This site on the virulence transcriptional regulatory protein PhoP, from a Flavobacteriales bacterium, poses a mixed chemical problem. A helix presents greasy leucine and valine side chains between acidic and basic residues, with a loop alongside. A binder has to cover the nonpolar surface while accommodating the charges around it.

The target sequence: MPHVVLLEDDALVRTLLTRRMLENRWQVTALADARSLDILLRQGLPDLIVVDIGLPHLDGLTVVEDLRARGITVPVLVLTAYDQPHLIAAVRGAGADDLVQKPCDHEVLIERMQRLMAA

The starting design, a 69-residue minibinder: MSRRDRIKVRAREKFREVVREEQGEPAGDEKLRELADDIDQAVDRALDLWDGFTAEEVVDDVAIYMMNR

Predicted starting complex, target first:
């Protein structure tokens, strides 16, 4: 059973996304902050990490950079509200494996997640 | 009545029904009166955030979110 970790600080968004992911028979661990992610990863690596970033000052980008600096190669999918090329390039440069722009169809999000976990 | 307004009505009714089933009939009406505006705002946020959610998905998810607040 694939294990997905979701990092999202908005409780409503966390609820919405978690419920869609659970419909796919995945194990989902939903976290509100990066400290909880650090603790979780010391206990075992998931199959995918989804990071929701919604602001220009991107704490989620720092999360991705830190994961890669520590040699963690778990696939990372970033959710972002931004479509500006320099921000998209920064997300990929931090080491994200895919980026999905909000608003998006949740079925598209699920398909992208499946692709990353199958690779 | 707009689609968004119809979803808010359905979410409020679903929330009342869930509370009634778990806590009894008076509690459903009491909690709905207390939280109706919060339910409406959660529906707006959900619909503004994501494309492709069905009305039923938004209704169910908002009701669960409100029960767990």
């Amino acid at each position: 059973m694939p294990h997905v970790v979701l990092l999202e600080d908005d409780a409503l968004v966390r609820t919405l996304l978690t419920r869609r992911m659970l419909e796919n028979r995945w194990q989902v661990t939903a976290l509100a902050d990066a400290r909880s992610l650090d603790i979780l990863l010391r206990q075992g690596l998931p199959d995918l990490i989804v990071v929701d970033i919604g602001l220009p000052h991107l704490d989620g980008l720092t999360v991705v950079e830190d994961l890669r600096a520590r040699g963690i190669t778990v696939p990372v999918l970033v959710l972002t509200a931004y479509d500006q090329p320099h921000l998209i390039a920064a997300v990929r440069g931090a080491g994200a494996d895919d980026l999905v722009q909000k608003p998006c169809d949740h079925e598209v999000l699920i398909e992208r997640m499946q692709r990353l976990m199958a690779a | 009545m707009s689609r968004r307004d119809r979803i808010k009505v359905r979410a409020r009714e679903k929330f009342r029904e869930v509370v009634r089933e778990e806590q009894g009939e008076p509690a459903g009406d009491e909690k709905l009166r207390e939280l109706a505006d919060d339910i409406d705002q959660a529906v707006d946020r959900a619909l503004d955030l994501w494309d492709g959610f069905t009305a039923e998905e938004v209704v169910d998810d908002v009701a669960i979110y409100m029960m767990n607040r």

All structures and outcomes here come from computed predictions of the interface, not from measurement. Each variant makes one substitution in the binder and is compared with the working design, the best so far.

Q: What does p.Phe53Leu do in the binder's loop?

A: It outperforms the start in silico and becomes the working design. Phe53 lies against the target's Leu16, Arg20 and His106, whereas leucine here keeps only Arg20. The contacts alone do not explain the gain.

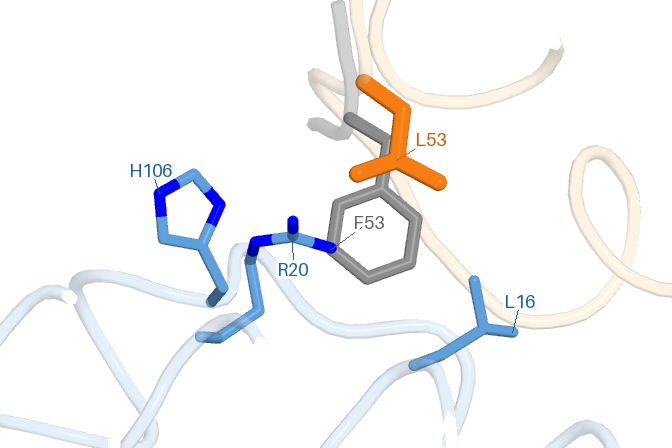
The p.Phe53Leu site, with the old side chain gray, the new one orange, and target Leu16, Arg20 and His106 blue. The close-ups each come from a single predicted structure, whose polar contacts are dashed; the text follows the consensus of the predictions, so the two can differ.

Q: How does p.Arg45His fare in helix 2?

A: It is computed to be unfavorable. Histidine still touches target Leu12, but a hydrogen bond replaces the salt bridge to target Asp10. Shorter and mostly uncharged, it is probably a poorer partner for that carboxylate.

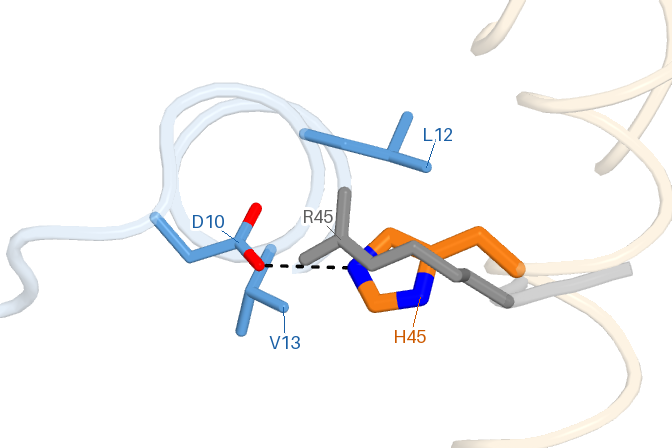
Binder p.Arg45His beside target Asp10, Leu12 and Val13.

Q: What follows from p.Asp61Ala in helix 3?

A: The score is about level, and Asp61 stays. Alanine keeps contact with target Leu16 but gives up salt bridges to Arg19 and Arg20. The binder's Asp60 and Glu57 take over those arginines, which may compensate.

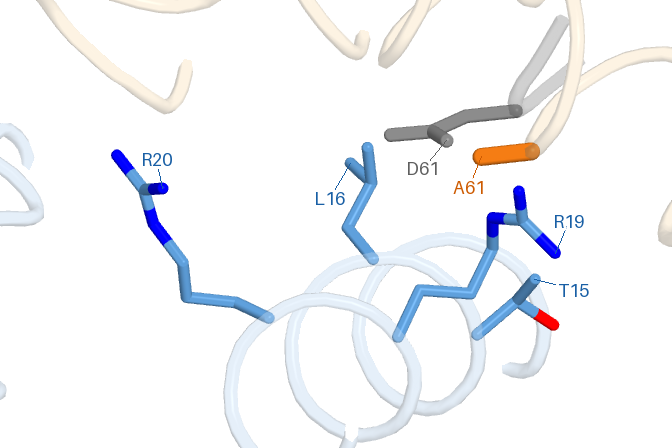
Binder p.Asp61Ala with target Thr15, Leu16, Arg19 and Arg20.

Q: And p.Glu57Gln, in the same helix?

A: This variant is far superior by the score and is carried forward. Glu57 sits near the target's Glu23, negative against negative. Neutral glutamine hydrogen-bonds to Glu23 and rests against target Arg20, so a repulsion apparently becomes an attraction.

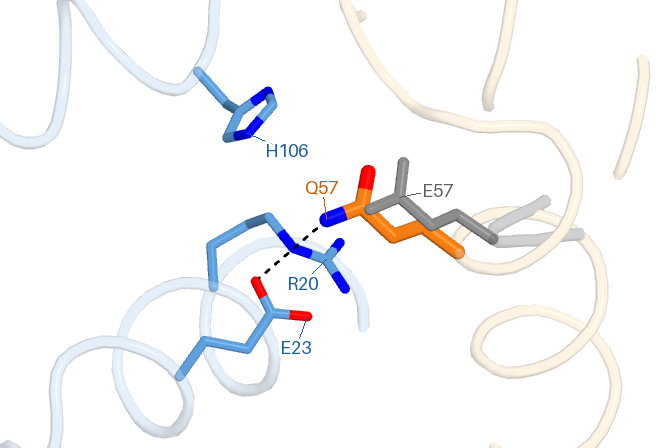
Target Arg20, Glu23 and His106 around p.Glu57Gln.

Q: What is the effect of p.Arg45Asn in helix 2?

A: It underperforms in silico. The short, neutral amide loses the salt bridge to target Asp10 and only grazes Leu12, suggesting that charge, reach or both matter here.

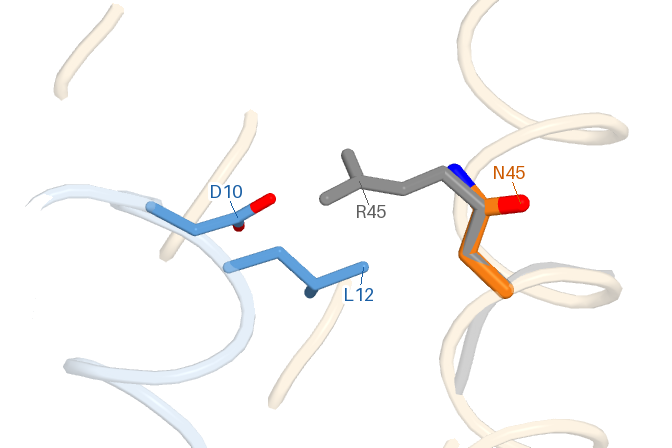
Binder p.Arg45Asn near target Asp10 and Leu12.

Q: How does p.Tyr65Met in helix 3 compare?

A: It is inferior by the score. Methionine meets the same target residues, Ala11, Leu12 and Thr15, but the binder's Trp50, Leu53 and Ile64 lose contacts. The rigid ring may help seat the wider interface.

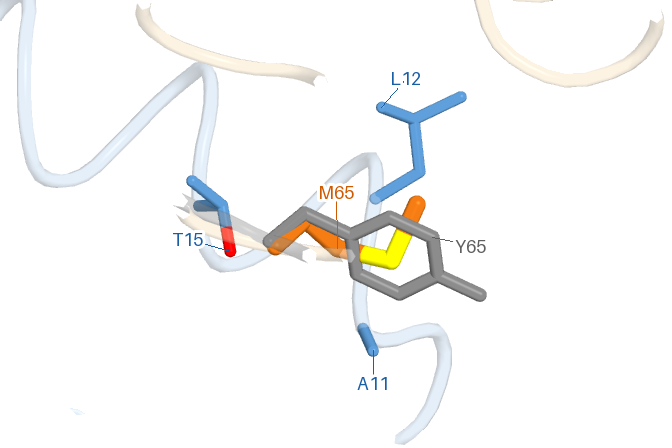
Target Ala11, Leu12 and Thr15 beside p.Tyr65Met.

Q: What happens with p.Asp61Leu in helix 3?

A: The substitution is computed to be strongly unfavorable. Leucine cannot form aspartate's salt bridges to target Arg19 and Arg20, but the binder's modelled placement is too uncertain to read new contacts.

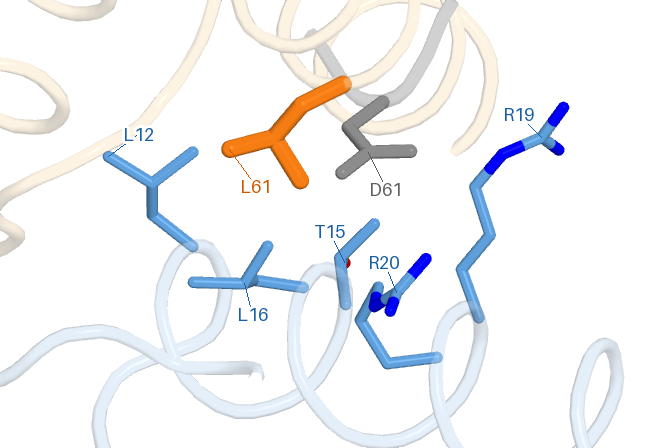
Binder p.Asp61Leu with target Leu16, Arg19 and Arg20.

Q: What about p.Asp61Ile at that position?

A: It underperforms by a wide margin in silico. Isoleucine retains only target Leu16, and the binder's Leu53 and Gln57 lose touch with target Arg20. Since alanine is tolerated, branched bulk may be the trouble, although that variant also has Glu57 to compensate.

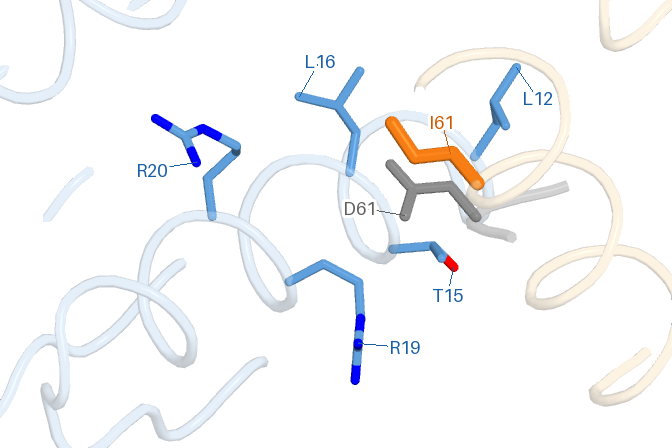
Target Leu16, Arg19 and Arg20 around p.Asp61Ile.

Q: How does p.Arg45His fare with Gln57 now in the binder?

A: Again it is inferior by the score. The salt bridge to target Asp10 becomes a hydrogen bond, and this time Gln57 also loses its bond to target Glu23.

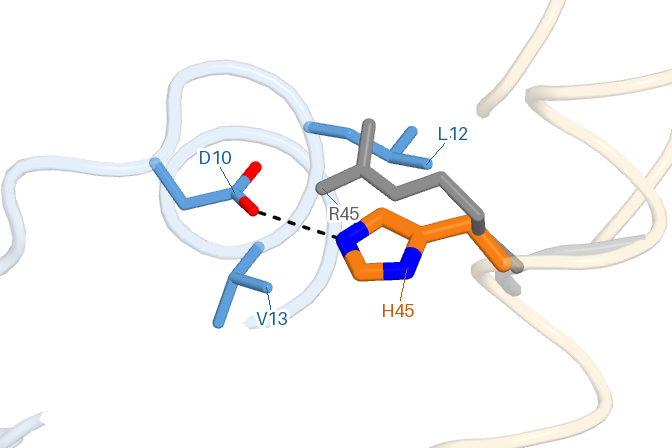
Target Asp10, Leu12 and Val13 near p.Arg45His.

Q: What does p.Leu49Trp do in helix 2?

A: It is computed to be roughly neutral, so Leu49 remains. Leucine only brushes the target in the working design, while tryptophan settles against target Val13, Leu17 and Lys102. More contact need not mean better predicted binding.

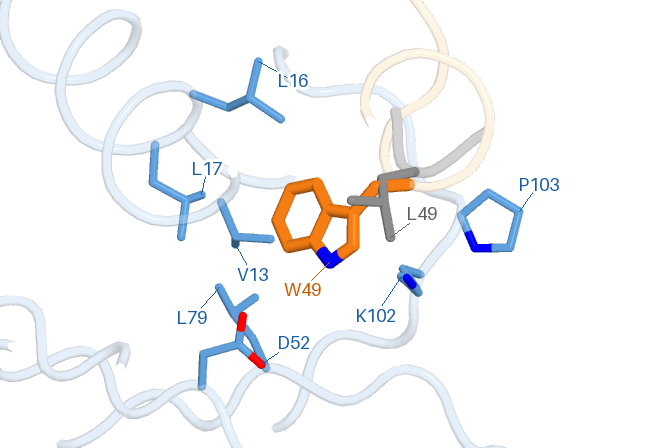
Binder p.Leu49Trp among target residues including Val13, Leu17 and Lys102.

Q: What comes of p.Leu53Asp in the loop?

A: The variant is far inferior by the score. Leucine lies against target Arg20 and His106 in the working design, and aspartate makes a salt bridge and a hydrogen bond with them instead. Binder Gln57, however, loses its bond to target Glu23. The new pairings may not repay the cost of stripping water from a carboxylate.

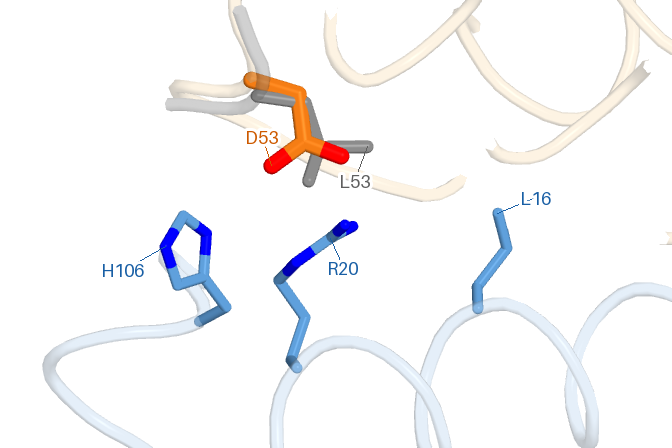
Binder p.Leu53Asp with target Leu16, Arg20 and His106.

Q: And p.Asp51Asn, also in the loop?

A: It performs about equally in silico and is not adopted. Side contacts with target Cys104 and Asp105 disappear, but the main-chain hydrogen bond to Cys104, which needs no particular side chain, survives.

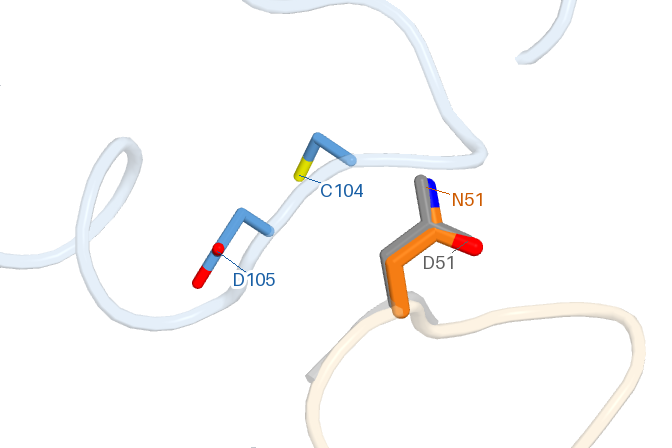
Target Cys104 and Asp105 beside p.Asp51Asn.

Q: How does p.Ala46Gly in helix 2 compare?

A: It is computed to be very unfavorable. Alanine's methyl group rests on target Leu16, whereas glycine scarcely reaches Leu12 or Leu16, and the bond from binder Gln57 to target Glu23 is lost. Glycine may both leave a gap and loosen the helix.

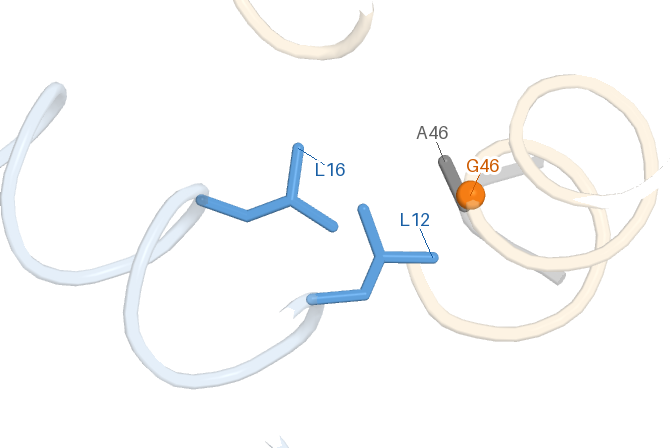
Binder p.Ala46Gly near target Leu12 and Leu16.

Q: What is the effect of p.Asp51Ser in the loop?

A: The score hardly moves, and Asp51 stays. Serine keeps the main-chain bond to target Cys104 and adds hydrogen bonds to the backbone of Asp105 and His106. As with asparagine, side-chain identity seems secondary.

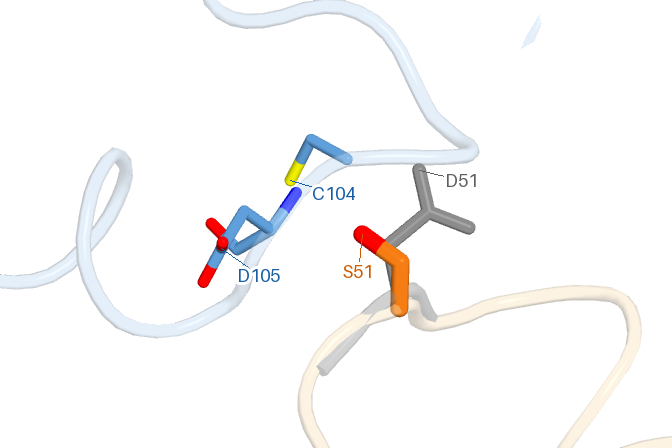
Binder p.Asp51Ser with target Cys104 and Asp105.

Q: What happens with p.Ala46Trp in helix 2?

A: It greatly underperforms in silico. No reliable arrangement of the complex emerges, so its contacts are unknown. An indole plausibly cannot fit where a methyl group meets target Leu16.

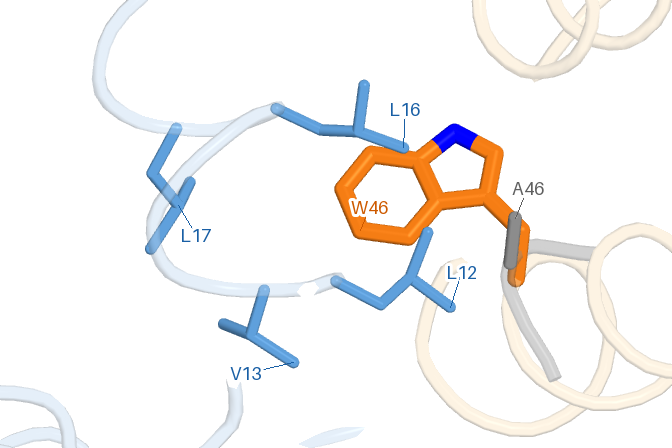
Target Leu12, Val13, Leu16 and Leu17 around p.Ala46Trp.

Q: How does p.Arg45Lys fare in the same helix?

A: Lysine is computed to be unfavorable. It preserves the salt bridge to target Asp10 and the contact with Leu12, yet the interface shifts: binder Leu49 gains contacts while Ala46 and Trp50 leave target Leu16. Charge alone seems insufficient, and arginine's longer reach and flat guanidinium group may matter too.

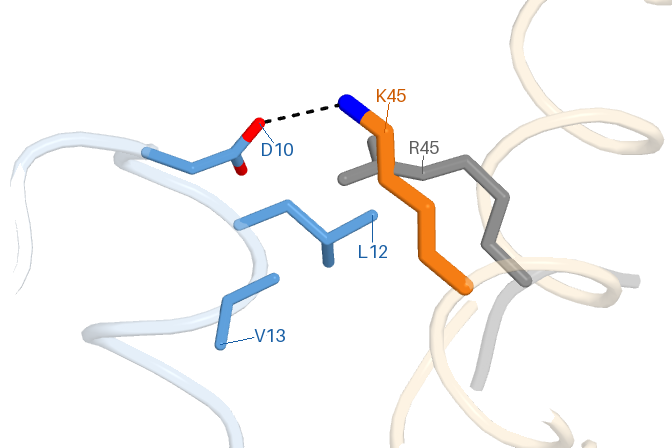
Binder p.Arg45Lys beside target Asp10, Leu12 and Val13.

Q: What does p.Trp50Phe do in the loop?

A: It is superior by the score and joins the working design. The smaller ring keeps target Leu16, Leu17 and Cys104, gives up Lys102, His106 and Leu109, and gains Val13. New backbone hydrogen bonds link binder Leu49 to target Cys104 and binder Gly52 to target His106, suggesting that the two loops fit together more closely.

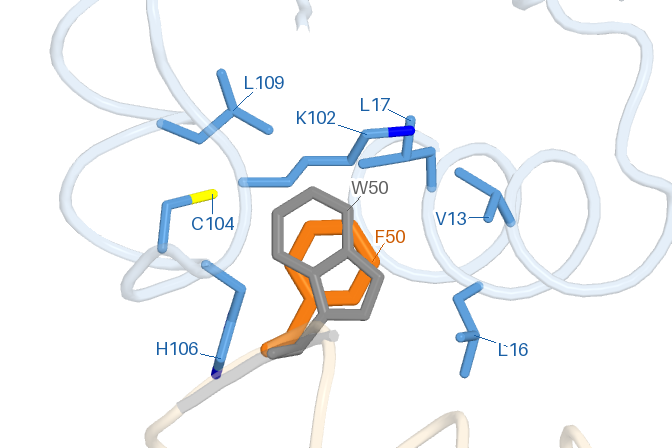
Binder p.Trp50Phe among target residues including Val13, Leu16, Leu17 and Cys104.

Q: What follows from p.Leu53Glu in the loop?

A: It underperforms heavily in silico. Like aspartate, glutamate trades leucine's packing for a salt bridge to target Arg20 and a hydrogen bond to His106. Binder Leu49 gains contacts, but Ala46 leaves target Leu16 and Asp51 loses a backbone bond to His106. An acid again appears poorly suited here.

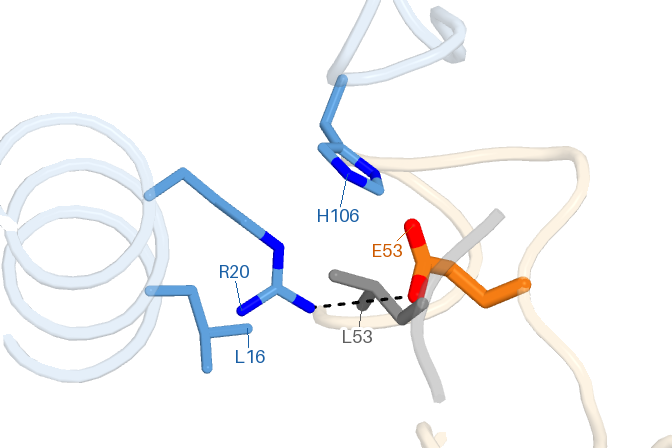
Target Leu16, Arg20 and His106 around p.Leu53Glu.

The best design overall carries p.Phe53Leu, p.Glu57Gln and p.Trp50Phe. It far outperforms the start in silico, and its interface is predicted with confidence.

Its sequence: MSRRDRIKVRAREKFREVVREEQGEPAGDEKLRELADDIDQAVDRALDLFDGLTAEQVVDDVAIYMMNR

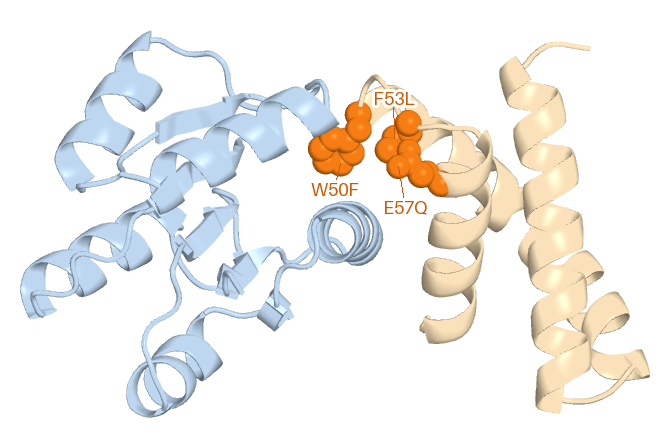
The whole complex, with the target pale blue, the binder pale orange, and the substituted side chains Phe50, Leu53 and Gln57 as orange spheres.

The predictions favor a binder that covers the target's nonpolar helix face with well-sized side chains: a small Ala46 on target Leu16, Phe50 against Val13, Leu16 and Leu17, and an aromatic Tyr65 over Ala11, Leu12 and Thr15. Leucine does best among the residues tried at binder position 53. The target's loop is held largely through the binder's backbone at positions 49, 51 and 52, and the substitutions tried at 49 and 51 make little difference.

Around this center, the predictions favor binder Arg45 opposite target Asp10, a neutral Gln57 beside target Glu23, and Asp61 facing target Arg19 and Arg20, though alanine is tolerated there while Glu57 is present. They argue against an acid at 53 or 57, branched hydrophobic residues at 61, glycine or great bulk at 46, and shorter replacements for Arg45.